# Nanobody replacements against a carrier domain

The target is the carrier domain of nonribosomal peptide synthetase 4 from Gibberella zeae.

Target sequence: RDKDQVYNKLSALWKQHLDVATTDLTYDGSFFEYGGDSIIAMAMVGDARDRDLPLTVADIFKNPSFGTLLNCLRDKS

Starting nanobody, numbered sequentially along the chain: QVQLVESGGGMVQPGGSLRLSCAASGFTSDDNENSWVRRAPGKGPEWVSYIDNDGDFIIYADSVKGRFTISRDNAKNTLYLQMNSLKPEDTALYYCARLDFGRYRSRLYWGQGTQVTVSS

This is the structural model for those sequences.
Amino acid sequence: RDKDQVYNKLSALWKQHLDVATTDLTYDGSFFEYGGDSIIAMAMVGDARDRDLPLTVADIFKNPSFGTLLNCLRDKS
Amino acid sequence: QVQLVESGGGMVQPGGSLRLSCAASGFTSDDNENSWVRRAPGKGPEWVSYIDNDGDFIIYADSVKGRFTISRDNAKNTLYLQMNSLKPEDTALYYCARLDFGRYRSRLYWGQGTQVTVSS
Repeated sequence: RDKDQVYNKLSALWKQHLDVATTDLTYDGSFFEYGGDSIIAMAMVGDARDRDLPLTVADIFKNPSFGTLLNCLRDKS
Repeated sequence: QVQLVESGGGMVQPGGSLRLSCAASGFTSDDNENSWVRRAPGKGPEWVSYIDNDGDFIIYADSVKGRFTISRDNAKNTLYLQMNSLKPEDTALYYCARLDFGRYRSRLYWGQGTQVTVSS
């Protein structure tokens, strides 16, 4: 693969749904500290599923940092 | 046509209880996740509780933990919120939100809300 699809999908979703500037997304960045909540989580999960990313609301709440969530999704694939 | 209809709201004294229902109709998919969201006067929406499709993962906002219980009856396509030990701070318009997973597109739907008023 020429690109990491899980990373690309997840980072796009976070930038689209959260208060994170393009240059501010870090592996330690927290979904909730970037302004996420369960309403945003549900919207993000819908978009993720439409893109074949197996993200769930439970995954987000259990793995609130970008890095841990990314690892969680990679383990599912 | 899809529809979400909340019911069970009303006026209650502090310490009282109410049970909200959200009846879903017209949805063709069995795969969905649900939340209760409330909007107090002059405020934005505040998430209250979430339940996944099977009821295996449930979360509550800290402000309602131990007082509110979310549940679902998939055979009746109905979501519930049991609210105990109600406080004036719980006064709000309560909406159900449904994330419905379709084959090509997932959609987030909202009901019109049911009013809960907690006052002495």

All structures and binding effects here are computed, and only experiments could confirm them.

## Design 1: E33D

Problem: Binder Glu33, in CDR1, only grazes target Met42, Val45 and Val57. What does shortening it to aspartate do?

Solution: E33D is predicted to be beneficial, and this design becomes the current lead. Asp33 still brushes target Met42 and Val57. Binder Trp47 loses its hydrogen bond to target Ser38 but meets target Asp37, and binder Phe57 reaches target Val57. The gain may come from these adjustments elsewhere.

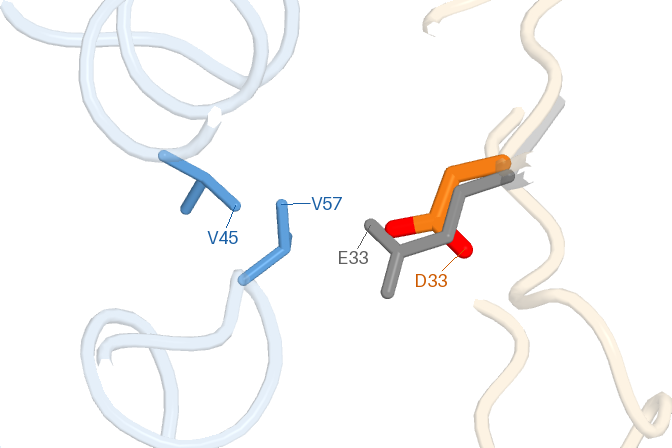
E33D beside target Val45 and Val57, with the old side chain gray, the new one orange and target residues blue. In every panel, a dashed line is a polar contact in that particular model; only those that persist from model to model count as bonds in the text.

## Design 2: F57G

Problem: Binder Phe57, in CDR2, lies against target Val57, Ala58, Phe61 and Lys62. What happens with glycine there?

Solution: The prediction is strongly deleterious, and Phe57 stays. No reliable binding arrangement emerges, probably because glycine leaves this largely nonpolar patch uncovered.

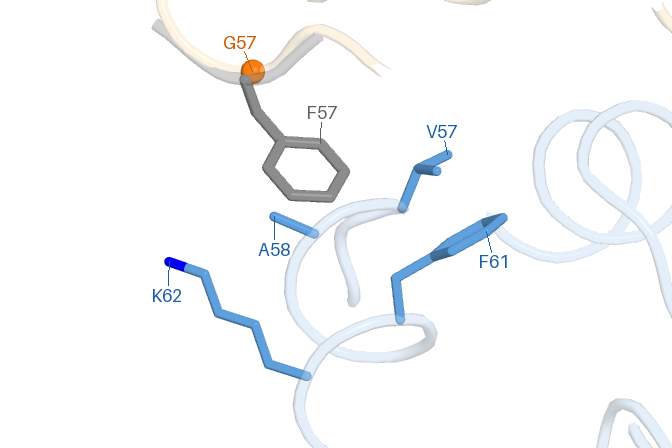
F57G laid onto the earlier design's pose, with target Val57, Ala58, Phe61 and Lys62.

## Design 3: S35Q

Problem: Binder Ser35, in CDR1, rests against target Met42. How does the longer glutamine fare?

Solution: S35Q is predicted to be beneficial and joins E33D in the current lead. Gln35 fits against target Ser38, Ile39 and Met42, and hydrogen bonds to both the backbone and side chain of Ser38. Binder Leu108 also gains contact with target Met42. Glutamine seems long enough to cover nonpolar surface while bringing its amide to a polar partner.

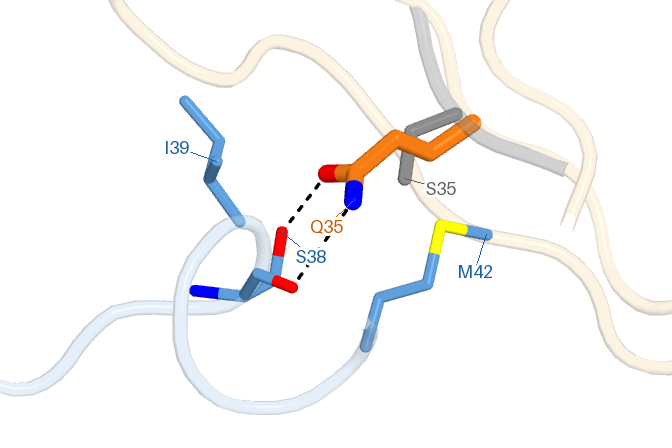
S35Q with target Ser38, Ile39 and Met42.

## Design 4: I59D

Problem: Binder Ile59, in CDR2, leans on target Phe61. What follows if it becomes aspartate?

Solution: This replacement is predicted to be strongly deleterious and is dropped. Asp59 makes no lasting target contact. Binder Trp47 trades target Asp37 and Ile39 for Phe61, while target Ile39 also loses binder Gln35 and gains binder Pro45. A carboxylate is probably a poor partner for the aromatic ring.

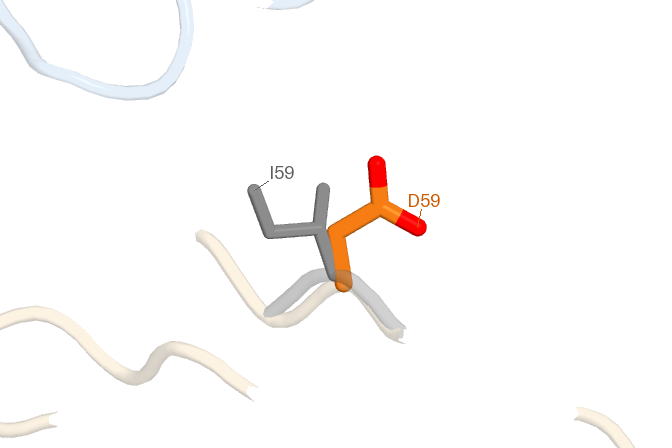
I59D, with the old binder laid onto the new pose.

## Design 5: F101D

Problem: Binder Phe101, in CDR3, sits against target Val45 and Arg49. How does aspartate do beside that arginine?

Solution: A strongly deleterious effect is predicted, so Phe101 remains. Asp101 only skims target Arg49 and loses Val45. Binder Asp33 gains a salt bridge to target Arg49, apparently too little to repay the lost ring packing.

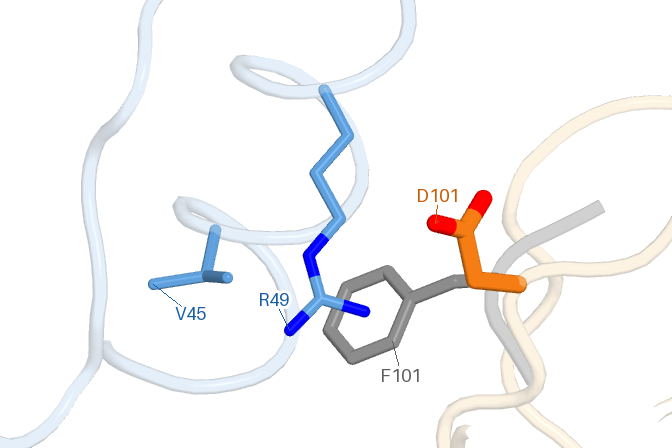
F101D with target Val45 and Arg49.

## Design 6: F101Q

Problem: What if uncharged glutamine takes the place of binder Phe101 against target Val45 and Arg49?

Solution: F101Q is also predicted to be strongly deleterious and is set aside. Gln101 contacts and hydrogen bonds to target Arg49 but misses Val45. Since a neutral residue also fares badly, the missing nonpolar surface is a likelier cause than charge alone.

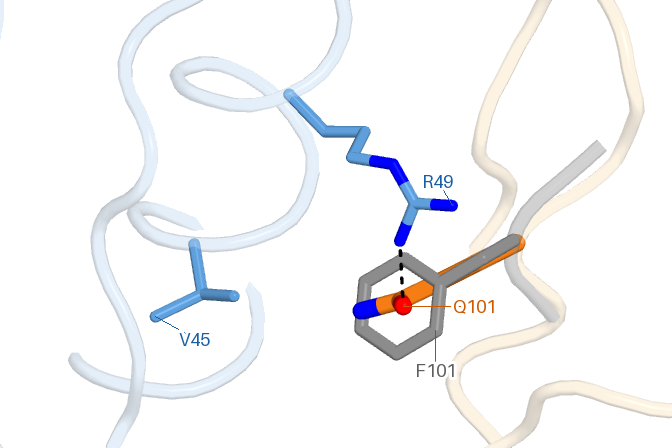
F101Q with target Val45 and Arg49.

## Design 7: R105K

Problem: Binder Arg105, in CDR3, makes only glancing contact with target Asp50. Does switching to lysine matter?

Solution: The change is predicted to be neutral, and the current lead keeps Arg105. Lys105 touches target Asp50 just as lightly, suggesting that either positive side chain serves at this fringe.

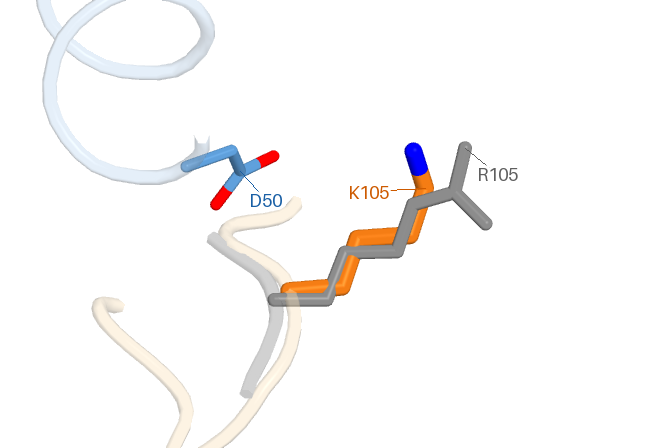
R105K with target Asp50.

## Design 8: Q35D

Problem: Binder Gln35 hydrogen bonds to target Ser38 and nestles against it, Ile39 and Met42. What does aspartate do here?

Solution: Q35D is predicted to be strongly deleterious and is not kept. Asp35 retains target Met42 and the bond to the Ser38 side chain, but loses the backbone bond and Ile39. It is probably too short, and its charge may be costly among nonpolar neighbors.

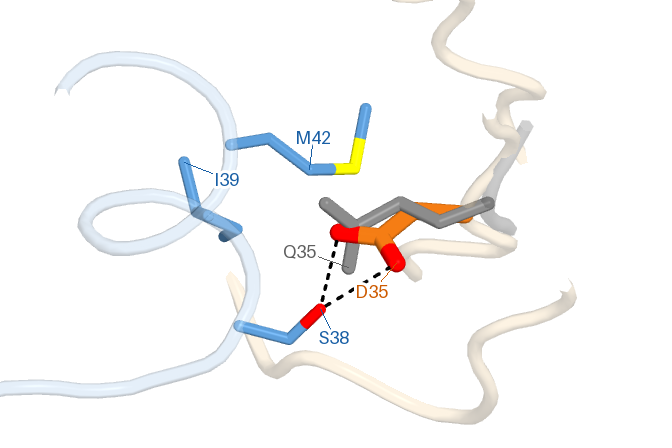
Q35D with target Ser38, Ile39 and Met42.

## Design 9: Q35N

Problem: Binder Gln35 spans target Ser38, Ile39 and Met42. How does asparagine, the same amide one carbon shorter, compare?

Solution: The predicted effect is strongly deleterious, leaving Gln35 in place. Asn35 contacts only target Met42 and forms no bonds to Ser38. The amide appears to need glutamine's reach.

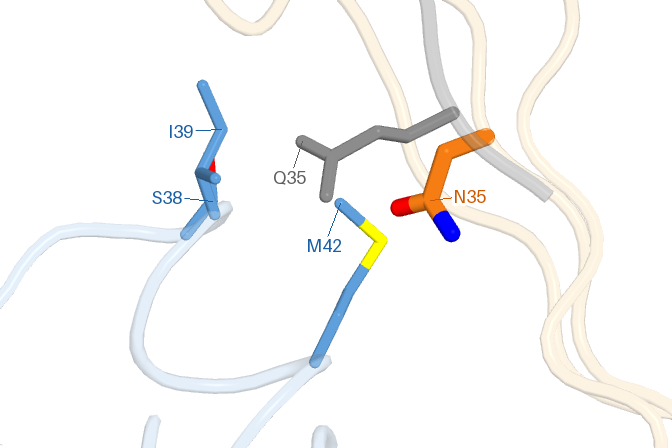
Q35N with target Ser38, Ile39 and Met42.

## Design 10: F57Q

Problem: Binder Phe57 covers target Val57, Ala58, Phe61 and Lys62. What comes of putting glutamine there?

Solution: F57Q is predicted to be strongly deleterious and is discarded. Gln57 keeps only target Ala58, the nanobody shifts on the target, and binder Gln35 loses its hold on target Ser38. The ring may therefore help position the whole binder.

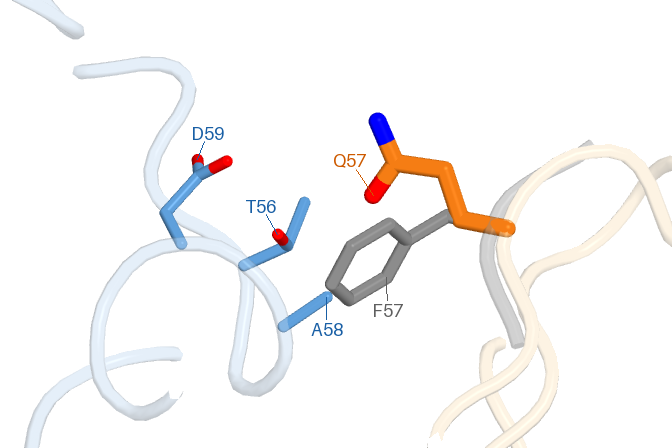
F57Q with target Thr56, Ala58 and Asp59, the old binder laid onto the new pose.

## Design 11: Y50M

Problem: Binder Tyr50, in CDR2, presses against target Met42 and Val57. How does flexible methionine fare?

Solution: Methionine is predicted to be deleterious and is not adopted. It touches the same target residues, so the contacts do not explain the decline. A rigid ring may simply fill the space better.

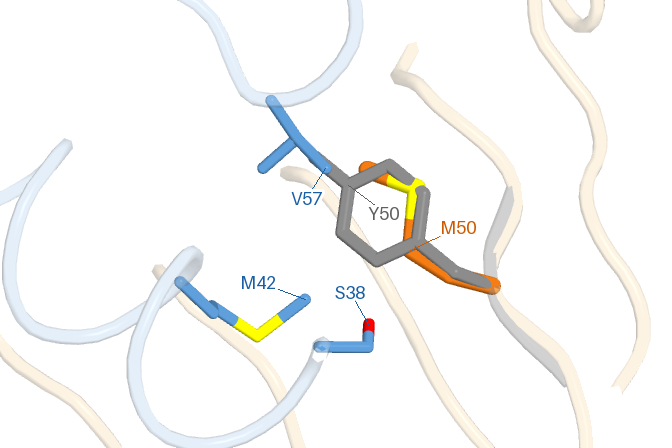
Y50M with target Ser38, Met42 and Val57.

## Design 12: Y50F

Problem: What if binder Tyr50, against target Met42 and Val57, becomes phenylalanine?

Solution: Y50F is predicted to be beneficial and enters the current lead alongside E33D and S35Q. Phe50 has the same partners, so the contacts offer no explanation. Plausibly, it preserves the ring's fit without the cost of burying a hydroxyl on nonpolar surface.

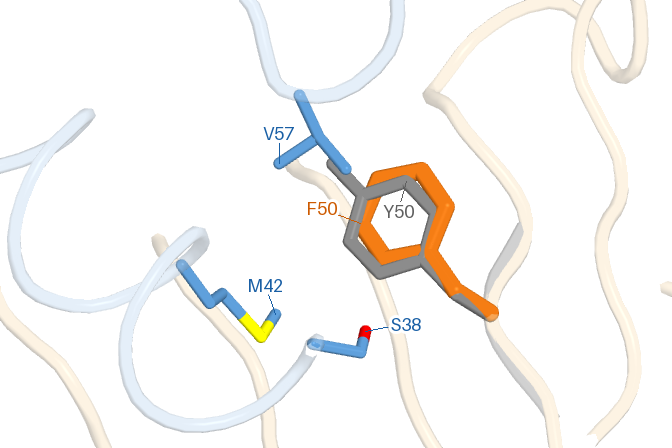
Y50F with target Ser38, Met42 and Val57.

## Design 13: F101E

Problem: Binder Phe101 rests on target Val45 and Arg49. What is the effect of glutamate, a longer acid than aspartate?

Solution: The prediction is strongly deleterious, and the current lead stands. The complex cannot be modelled with confidence, so new contacts are unknown. As with aspartate and glutamine, losing the nonpolar ring is the likely cause.

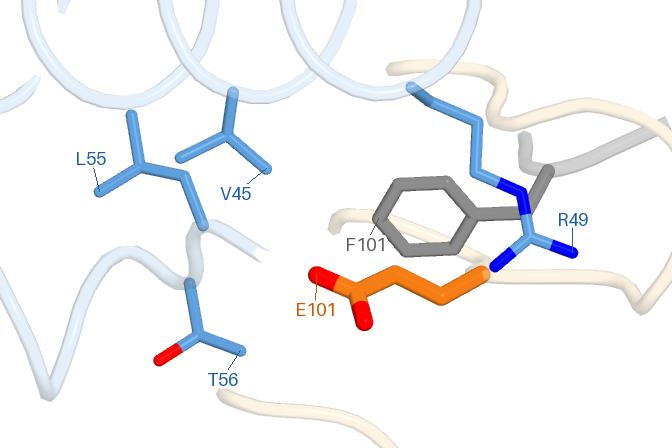
F101E with target Val45, Arg49, Leu55 and Thr56.

## Design 14: Q35I

Problem: Binder Gln35 bonds to target Ser38 and also meets Ile39 and Met42. How does nonpolar isoleucine compare?

Solution: Q35I is predicted to be deleterious, so glutamine stays. Ile35 contacts target Ser38 and Met42 without hydrogen bonds, and binder Leu108 loses target Met42. Packing alone seems unable to match what glutamine supplies.

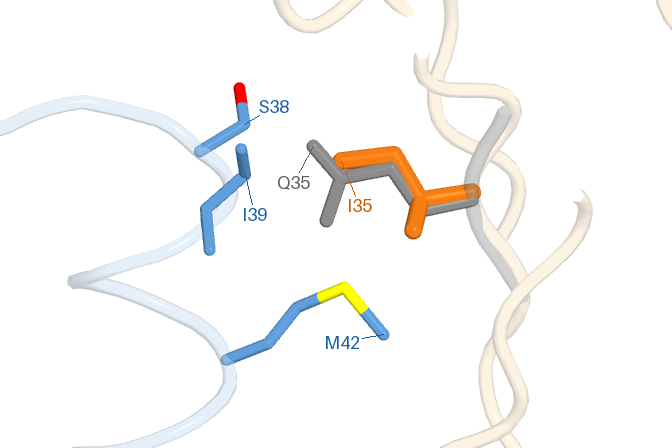
Q35I with target Ser38, Ile39 and Met42.

## Design 15: I59M

Problem: Binder Ile59 contacts target Phe61. What happens with methionine, another nonpolar residue?

Solution: A deleterious effect is predicted, and Ile59 is retained. Met59 still reaches target Phe61, while binder Leu108 parts from target Met42. The contacts give no clear cause, though the stiffer, branched isoleucine may fit more snugly.

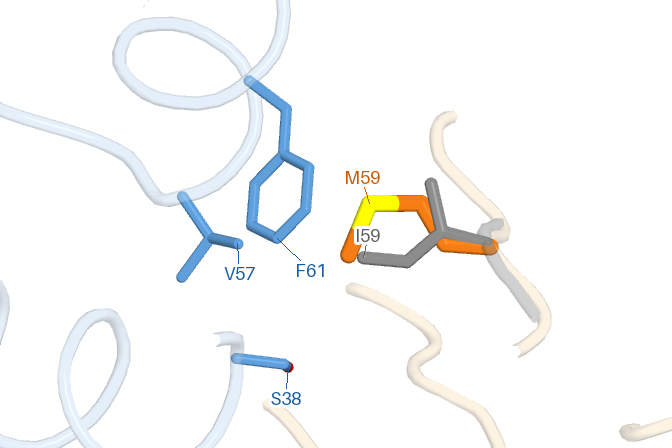
I59M with target Ser38, Val57 and Phe61.

## Design 16: R105K

Problem: Binder Arg105 still grazes target Asp50. What does lysine do now that the current lead carries Y50F?

Solution: R105K is again predicted to be neutral and is left out. Lys105 keeps the faint contact. Binder Leu108 loses target Met42 with no evident penalty, suggesting that this pairing matters little.

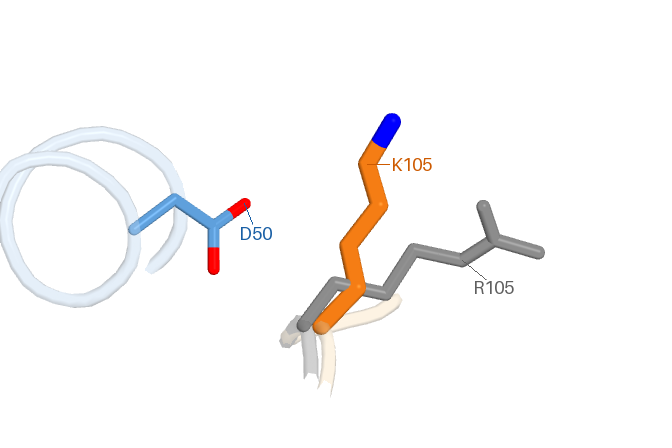
R105K with target Asp50.

## Design 17: F57L

Problem: Binder Phe57 stretches over target Val57, Ala58, Phe61 and Lys62. How does leucine do on this patch?

Solution: Leucine is predicted to be strongly deleterious and is rejected. It keeps target Val57 and Ala58 but misses Phe61 and Lys62. Hydrogen bonds from binder Gln35 to the target Ser38 backbone and from binder Ser106 to target Asp50 are also lost. The patch seems to need a broad ring as well as nonpolar character.

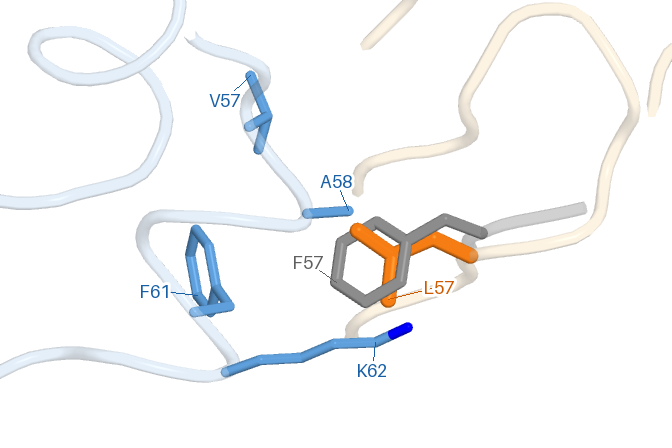
F57L with target Val57, Ala58, Phe61 and Lys62.

## Design 18: Q35S

Problem: Binder Gln35 engages target Ser38, Ile39 and Met42. What does returning to serine do?

Solution: The reversal is predicted to be deleterious, and Gln35 remains. Ser35 touches only target Met42, supporting the idea that glutamine's advantage lies in reaching target Ser38 and Ile39.

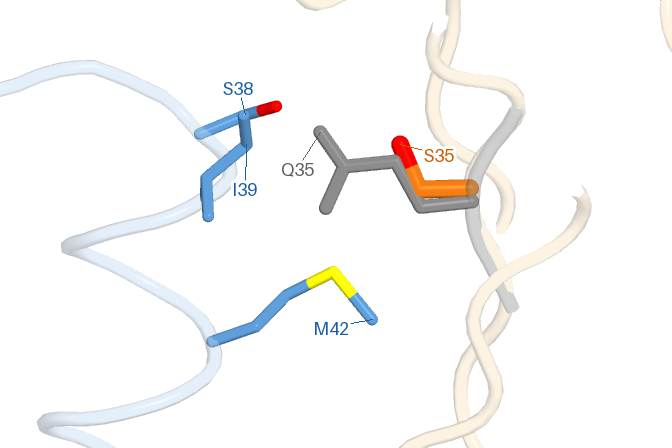
Q35S with target Ser38, Ile39 and Met42.

## Design 19: N34K

Problem: Binder Asn34, in CDR1, lightly brushes target Met42. What changes with lysine?

Solution: N34K is predicted to be deleterious and is not carried forward. Lys34 makes the same slight contact, but binder Trp110 loses target Ile39. The longer, charged side chain may disturb the fit indirectly.

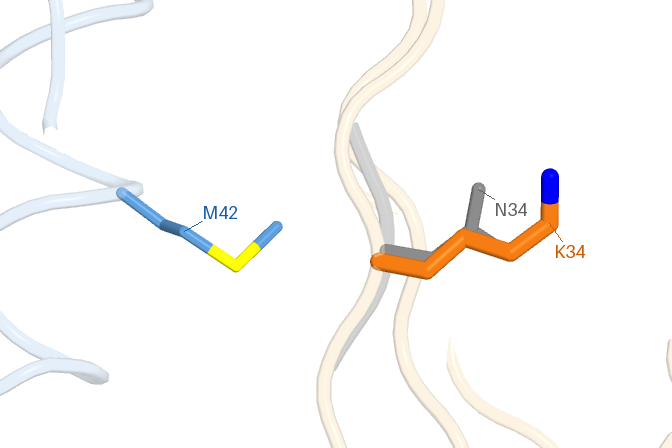
N34K with target Met42.

## E33D, S35Q and Y50F together

Design 12 is the best overall. Together its three replacements are predicted to be strongly beneficial relative to the start, and its interface is modelled with confidence.

Final sequence: QVQLVESGGGMVQPGGSLRLSCAASGFTSDDNDNQWVRRAPGKGPEWVSFIDNDGDFIIYADSVKGRFTISRDNAKNTLYLQMNSLKPEDTALYYCARLDFGRYRSRLYWGQGTQVTVSS

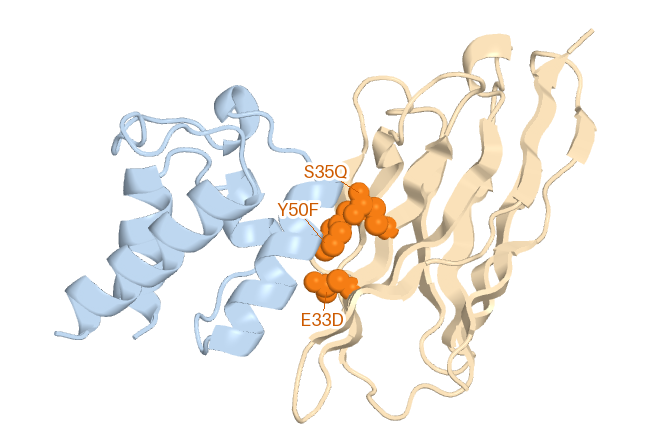
The final complex, with the target pale blue, the binder pale orange and the side chains changed by E33D, S35Q and Y50F as orange spheres.

## What this target wants from a binder

The predictions favor nonpolar cover for a mostly helical site. Binder Phe57 spans target Val57, Ala58, Phe61 and Lys62, binder Phe101 covers target Val45 and Arg49, and binder Phe50 meets target Met42 and Val57. Against target Phe61, binder position 59 prefers isoleucine to methionine or aspartate.

They also favor polar groups of suitable length: glutamine at binder position 35, to hydrogen bond with target Ser38, and aspartate over glutamate at binder position 33. Binder Val37, Trp47, Leu99, Ser106, Leu108 and Trp110 complete the modelled interface, but were never varied.

The changes to avoid in the binder, according to the predictions, are removing the ring at 50, 57 or 101, shortening Gln35, placing an acid at 35, 59 or 101, and putting lysine at 34. Position 105 accepts either arginine or lysine.